Scientist: A positively charged arginine stands on a loop beside a largely nonpolar stretch of helix. That is the site on our target, a DUF3168 domain-containing protein from Actinomycetes, and the binder is a nanobody.

The target sequence is MTGPLPVPVDVVELVLGVLRPLLAACPEPVLAGLKVSTETGHGPQGGPPSLPWLRLTEEGHTWRWPAVQRVVLRLTCWHRTDHDAKAAVGLALALLCTLRGTRGLLDAEPIAGPIAAPDPHTRKPLATATVAVHVRTPARP

The starting nanobody is QVQLVESGGGLVQPGRSLRLSCAASGYTGTPLAMAWYRQAPGKQRELVASILIGDLTNYADSVKGRFTISRDNGKNTVYLQMNSLKPEDTAVYYCNVDNSDYWGQGTQVTVSS

Predicted structure:
């Protein structure tokens, strides 16, 4: 095999690696103790082990060979109230959208939310938003 | 290897000013977040101020209006201008980049009559 080989990156992990330091650097009380992950399955009824908790999940992935991946991410936050869940999701969404051209993240465009609704399994307040991100696919040398 | 070197601390009287600097070496690219933390004896390390990519700044309530965080464009250096210092600001000050596990030795700030 000769020449560069583009290989898709795990965009959810890339975005997780970006959101964690940004959120940790914000002193807003609504973010105090916030955990950010791709998993929640160790808490009561399959919910989060603690509050507040922000989960990133992938809802769609299109690779425009060879250079660009488009991923739809869902941001889900469990919190102590609907208002706080929406505020936390809103801050995460806003921070992600400021990162145009950073760490291979070309842009982020909001699609829906933040919208609050109770978690049907745990009954804890939660809010969700969705965002489309475009990422430059790196090439293996 | 990322290395963080804090400087600019000292012993000062209440009401005076200090400017802290932190240089991050071994870091490639532009940091997403640079921050100052402080830790007083017997207390947990707490966030004092942060500056995010795009120059969005955040401050702890206890320092708003007195402290100013800034960074040098083109360098991985963050500054903390501390005005109107109070005895309650006495602590070791640490910088951090991208919420990493790497910490420097910190710089001691002591505010005392």
């Amino acid at each position: 095999m000769t020449g560069p080989l583009p290989v898709p990156v795990d965009v959810v992990e890339l975005v997780l690696g970006v959101l964690r330091p940004l959120l940790a650097a914000c002193p807003e009380p609504v973010l105090a103790g916030l955990k950010v992950s791709t998993e929640t399955g160790h808490g009561p009824q399959g919910g989060p082990p603690s509050l507040p908790w922000l989960r990133l999940t992938e809802e769609g992935h299109t690779w425009r060979w060879p250079a660009v991946q488009r991923v739809v991410l869902r941001l889900t936050c469990w919190h102590r109230t609907d208002h706080d869940a929406k505020a936390a999701v809103g801050l995460a969404l806003a921070l992600l959208c400021t990162l145009r051209g950073t760490r291979g993240l070309l842009d982020a465009e909001p699609i829906a939310g933040p919208i609050a609704a109770p978690d049907p399994h745990t009954r804890k307040p939660l809010a969700t938003a969705t965002v489309a991100v475009h990422v430059r696919t790196p090439a293996r040398p | 290897q990322v290395q963080l070197v804090e400087s600019g601390g000292g012993l000062v009287q209440p009401g005076r000013s200090l400017r802290l600097s932190c240089a991050a070496s071994g870091y490639t690219g532009t940091p997403l977040a640079m921050a100052w933390y402080r830790q007083a004896p017997g207390k947990q390390r707490e966030l004092v101020a942060s500056i995010l990519i795009g120059d969005l700044t955040n401050y702890a309530d206890s320092v708003k209006g007195r402290f100013t965080i800034s960074r040098d464009n083109g360098k991985n250096t963050v500054y903390l201008q501390m005005n109107s210092l109070k005895p309650e600001d006495t602590a070791v000050y640490y910088c951090n980049v991208d919420n990493s596990d790497y910490w420097g030795q910190g710089t001691q700030v002591t505010v005392s009559s």

Colleague: That arginine is Arg103, with each chain numbered sequentially rather than by an antibody scheme. Every structure and effect on binding here is a computed estimate, not a measurement. Each candidate is compared with the template, the best design so far.

Scientist: In the nanobody's CDR1, Ala33 only grazes the target's Pro21 and Ala25. Does Ala33 to Val sacrifice predicted binding strength?

Colleague: Yes, a great deal, and no reliable bound arrangement emerges. A branched side chain may be too bulky so near the target's helix.

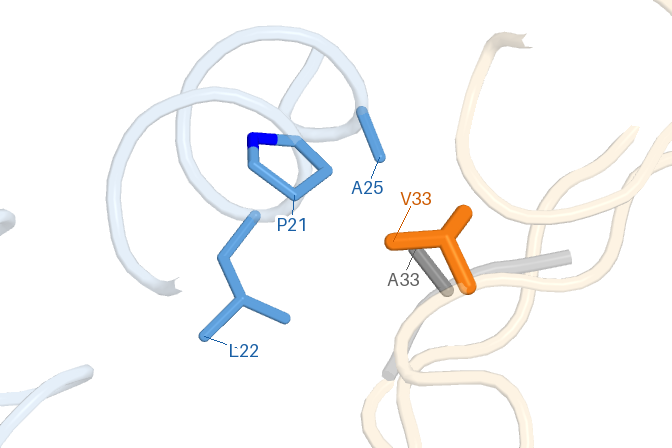
Ala33 to Val near the target's Pro21, Leu22 and Ala25, with the old side chain gray, the new one orange and target residues blue. In every panel, a dashed line is a polar contact in that particular model; only those that persist from model to model count as bonds in the text.

Scientist: Asn99, in CDR3, rests against the target's Pro21 and Ala24. How would Asn99 to Tyr change the interaction?

Colleague: It is predicted to weaken it sharply, leaving the placement uncertain. That part of the helix probably offers no room for a large ring.

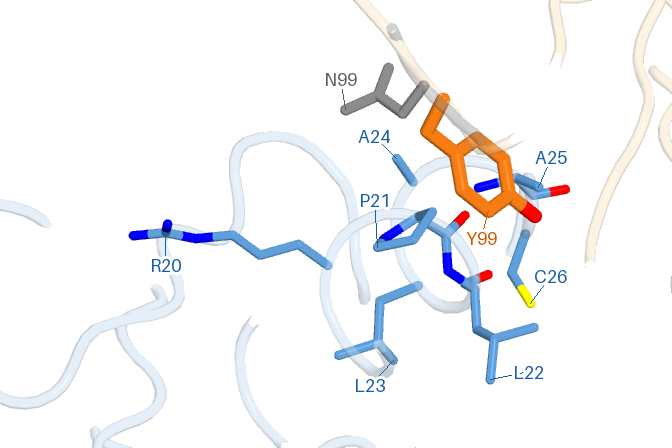
Asn99 to Tyr, overlaid on the template's pose, near the target's Pro21, Ala24 and Ala25.

Scientist: Leu32, in CDR1, touches the target's Val18, Leu22 and Arg103. Can the Leu32 to Ser candidate out-bind the template?

Colleague: No, it is predicted to fall far short, without a dependable pose. Leucine covers nonpolar surface between helix and loop, which small, polar serine would presumably leave bare.

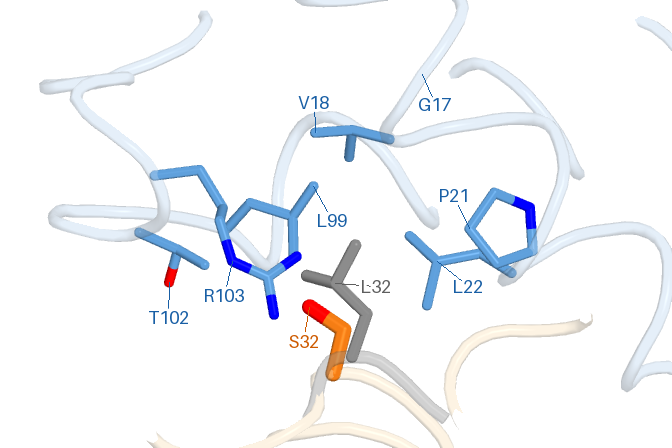
Leu32 to Ser, overlaid on the template's pose, near the target's Val18, Leu22 and Arg103.

Scientist: In CDR2, Leu52 meets the target's Leu22, and Ile53 meets its Thr102. Assess whether Leu52 to Arg with Ile53 to Val damages binding.

Colleague: It does; predicted binding suffers badly, and the complex is poorly defined. Burying a charge against leucine is a plausible cause, but the two mutations can't be separated.

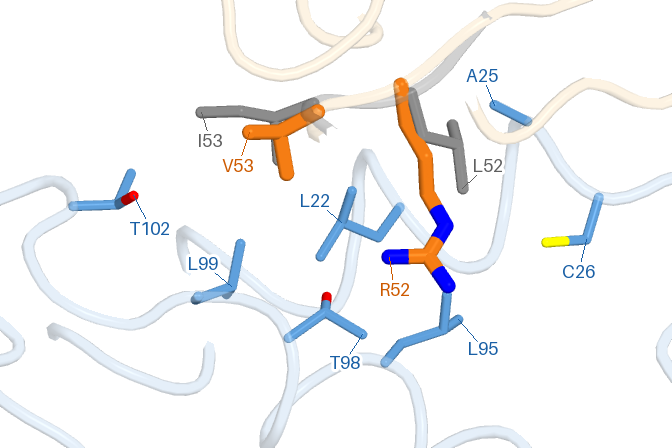
Leu52 to Arg and Ile53 to Val, overlaid on the template's pose, near the target's Leu22, Leu95 and Thr102.

Scientist: Does Leu52 to Val alone, at that same contact with the target's Leu22, sacrifice strength?

Colleague: Yes, the expected loss is large, with no trustworthy pose. Valine is nonpolar too, so its shorter reach is the likely problem.

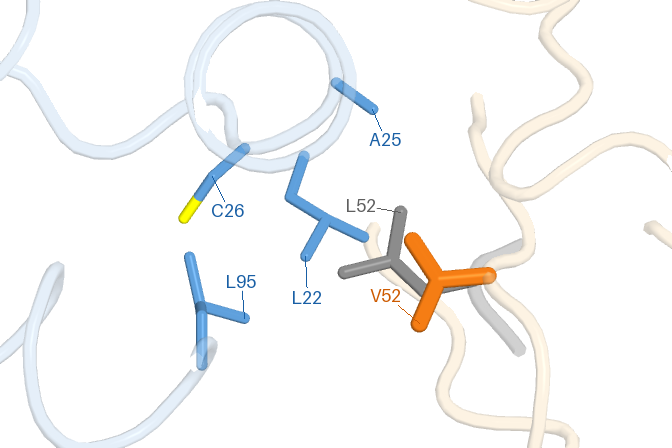
Leu52 to Val near the target's Leu22, Ala25, Cys26 and Leu95.

Scientist: Thr30, in CDR1, makes a backbone hydrogen bond with the target's Arg103, while Ala33 skims the helix. How would Thr30 to Tyr with Ala33 to Gly change the interaction?

Colleague: It would weaken it greatly, by prediction, and the nanobody finds no clear placement. Tyrosine might displace the loop, or glycine might loosen it; either could be responsible.

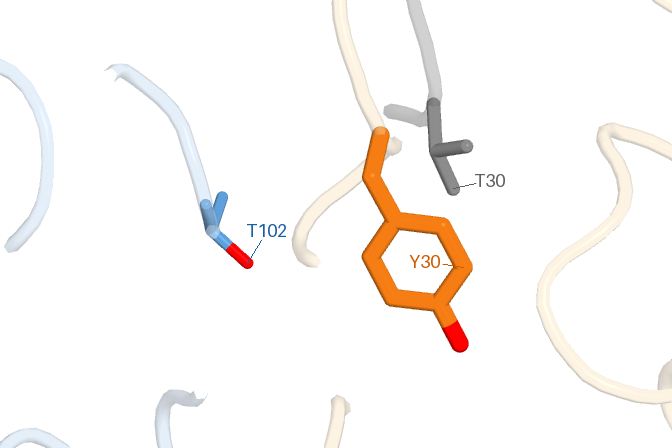
Thr30 to Tyr near the target's Thr102.

Scientist: Pro31, in CDR1, brushes the target's Arg103, and Asn99 lies on its Pro21 and Ala24. Can Pro31 to Asp with Asn99 to Phe out-bind the template?

Colleague: No, it is modelled as far weaker, with an unresolved pose. Another ring at position 99 is suspect, though losing proline's stiffness could also matter.

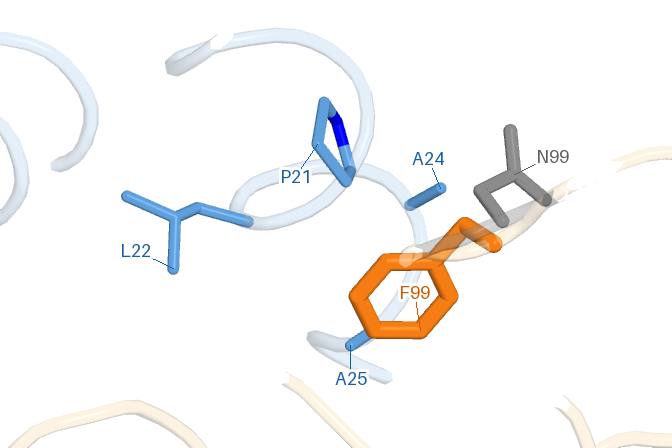
Asn99 to Phe, overlaid on the template's pose, near the target's Pro21, Ala24 and Ala25.

Scientist: Gly29, in CDR1, has no consistent contact, and Asn58, in CDR2, leans on the target's Pro27. Assess whether Gly29 to Glu with Asn58 to Ile damages binding.

Colleague: It doesn't; predicted binding improves, and both mutations enter the template. Glu29 lies along Arg103 and forms a salt bridge with it, while the nanobody's Tyr27 loses its hydrogen bond to that arginine. Ile58 covers the target's Cys26 and Pro27, and framework Leu47 also reaches Cys26. Charge pairing and added nonpolar contact could both help, so neither gets sole credit.

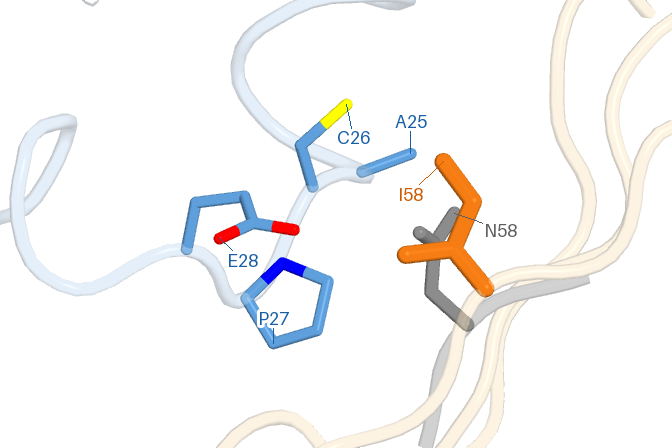
Asn58 to Ile near the target's Ala25, Cys26, Pro27 and Glu28.

Scientist: In this template, Asn99 rests on the target's Ala24. Does Asn99 to Phe by itself sacrifice strength?

Colleague: Yes, predicted strength drops steeply, and no convincing pose remains. Phenylalanine and tyrosine have now each done this alone, which points to the ring's bulk rather than tyrosine's hydroxyl.

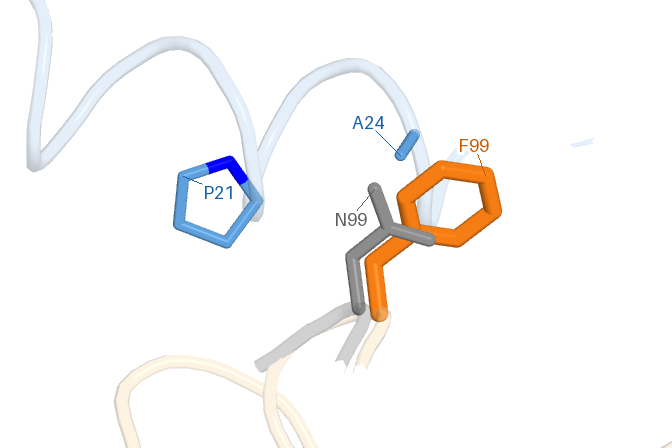
Asn99 to Phe near the target's Pro21 and Ala24.

Scientist: Leu52 still touches the target's Leu22, while Ile53 now just skirts its Leu99 and Thr102. How would Leu52 to Ile with Ile53 to Asn change the interaction?

Colleague: It likely wouldn't change predicted strength, so the template stays. Ile52 touches Leu22 and Ala25, and Asn53 sits against Leu99 and hydrogen-bonds to Thr102. The nanobody's Leu32 trades the target's Pro21 for Thr102. Isoleucine may keep the reach valine lacks, although Asn53 could be offsetting a cost.

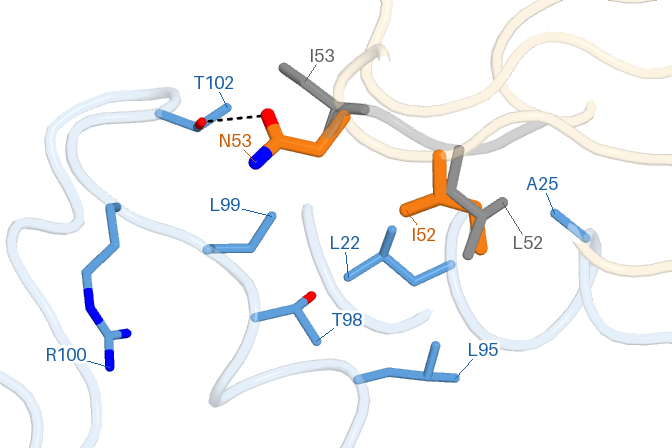
Leu52 to Ile and Ile53 to Asn near the target's Leu22, Ala25, Leu99 and Thr102.

Scientist: Starting again from leucine against the target's Leu22, can the Leu52 to Tyr candidate out-bind the template?

Colleague: Yes, it is predicted to, and it becomes the template. Tyr52 nestles against the target's Leu22, Ala25 and Leu95, and hydrogen-bonds to the backbone of Leu22, Ala25 and Cys26. The ring seems to fill a nonpolar hollow while its hydroxyl finds partners where the helix ends.

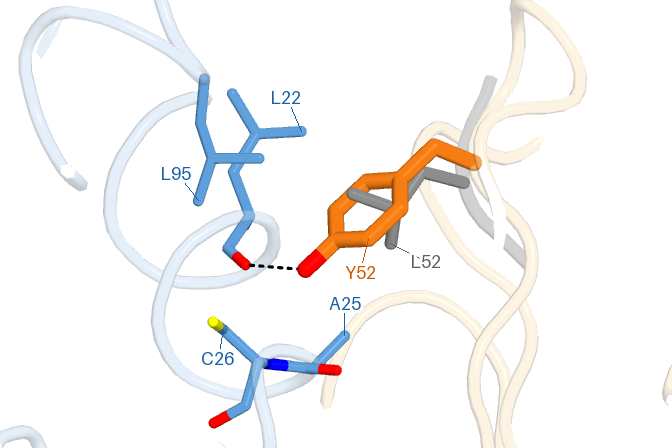
Leu52 to Tyr near the target's Leu22, Ala25, Cys26 and Leu95.

Scientist: Ser100, in CDR3, makes no lasting contact with the target. Assess whether Ser100 to Thr damages binding.

Colleague: It doesn't; computed binding is stable, and the template keeps serine. Threonine doesn't engage the target either, which probably explains the tie. Neighboring Asn99 slips off the target's Pro21 at no evident cost.

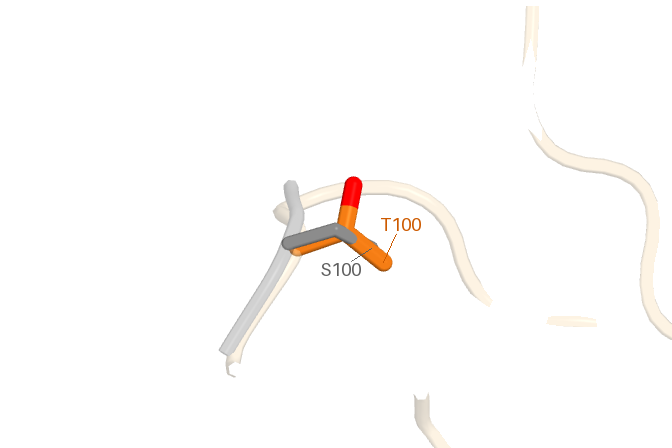
Ser100 to Thr, with no target residue near enough to draw.

Scientist: Pro31 has only its glancing contact with the target's Arg103. Does Pro31 to Asp alone sacrifice strength?

Colleague: Yes, severely in the prediction, and the pose becomes unreliable. So faint a contact doesn't explain that. Proline may hold CDR1 in shape, a role that a negative charge near the arginine wouldn't replace.

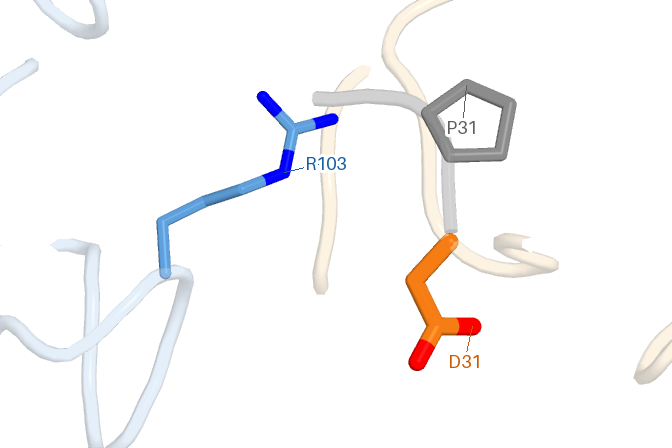
Pro31 to Asp, overlaid on the template's pose, near the target's Arg103.

Scientist: Leu32 now lies against the target's Val18 and Arg103. How would Leu32 to Pro change the interaction?

Colleague: It is expected to weaken it greatly. Pro32 keeps Arg103 but loses Val18. Glu29 no longer lies along Arg103, Thr30 loses its backbone hydrogen bond there, and Tyr52 comes off the target's Ala25. Like serine, proline probably lacks leucine's reach, and it may also bend the loop.

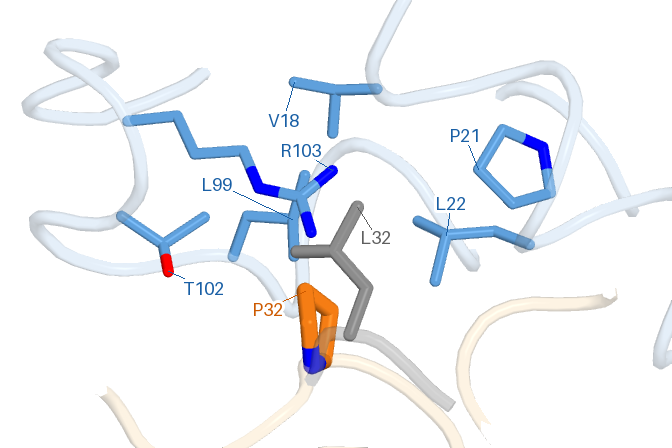
Leu32 to Pro near the target's Val18, Leu22 and Arg103.

Scientist: Tyr52 has its backbone hydrogen bonds and its contacts with the target's Leu22, Ala25 and Leu95. Tyr59, beside CDR2's Ile58, hardly meets the target's Pro27. Can Tyr52 to Met with Tyr59 to Arg out-bind the template?

Colleague: No, predicted binding falls far short. Met52 touches Leu22, Ala25, Cys26 and Leu95 but makes none of those hydrogen bonds. Arg59 stays marginal at Pro27, and Ile53 gains contact with the target's Thr102. Losing the hydroxyl is the likeliest cause, though Arg59 may contribute.

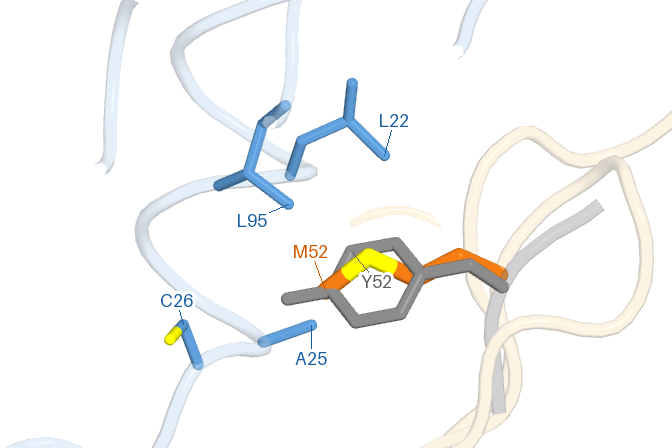
Tyr52 to Met near the target's Leu22, Ala25, Cys26 and Leu95.

Scientist: In the current template, Ile58 rests on the target's Pro27. Assess whether Ile58 to Met damages binding.

Colleague: It doesn't; modelled binding improves, and methionine is carried forward. Met58 spans the target's Cys26 and Pro27, while Asn99 loses contact with Pro21. A longer, flexible side chain may follow this loop more closely, though isoleucine also reached Cys26 earlier, so contacts only partly explain the gain.

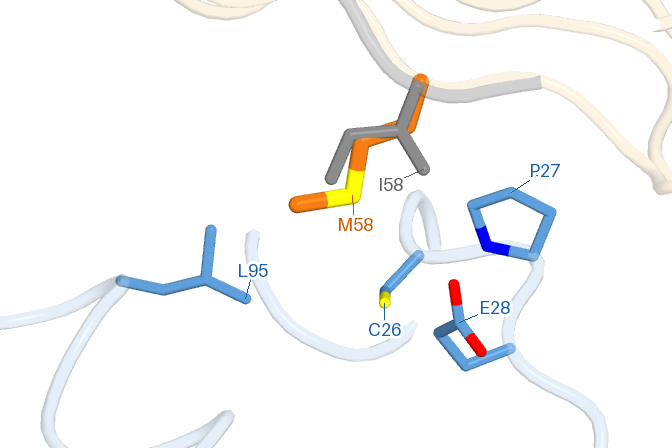
Ile58 to Met near the target's Cys26, Pro27, Glu28 and Leu95.

Scientist: Which design comes out best overall?

Colleague: The one combining Gly29 to Glu, Leu52 to Tyr and Asn58 to Met. Its predicted binding is far better than the starting nanobody's, with a confidently modelled interface.

Its sequence is QVQLVESGGGLVQPGRSLRLSCAASGYTETPLAMAWYRQAPGKQRELVASIYIGDLTMYADSVKGRFTISRDNGKNTVYLQMNSLKPEDTAVYYCNVDNSDYWGQGTQVTVSS

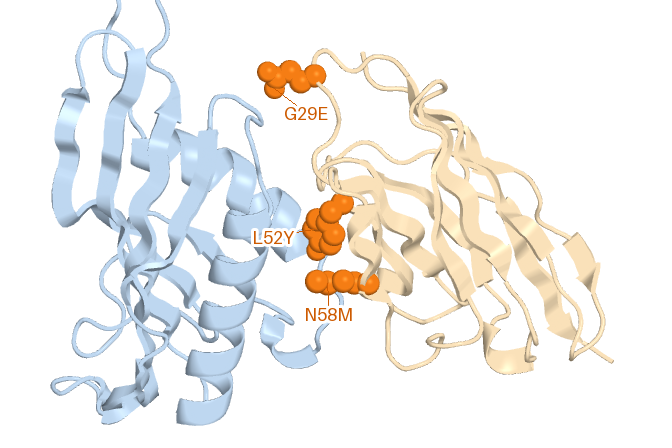
The whole final complex, with the target pale blue, the nanobody pale orange and the side chains that differ from the start as orange spheres.

Scientist: So what does this target want from a binder?

Colleague: The predictions favor surrounding its Arg103 with acidic partners, Glu29 and Asp98, plus Thr30's backbone hydrogen bond, although Glu29 is never tested alone. They favor leucine's nonpolar reach at position 32, against the target's Val18, Pro21 and Arg103. At 52 they favor tyrosine, which combines packing against Leu22, Ala25 and Leu95 with hydrogen bonds to the target's backbone. At 58 they favor flexible, nonpolar methionine over Cys26 and Pro27. The nanobody's Leu47 and Ser50, never varied, complete the contact around the target's Ala25.

They also favor keeping Pro31, a small alanine at 33 and a compact asparagine at 99. They disfavor aromatic rings at 99, valine at 33, and shorter side chains at 32 or 52, with a charge at 52 also suspect.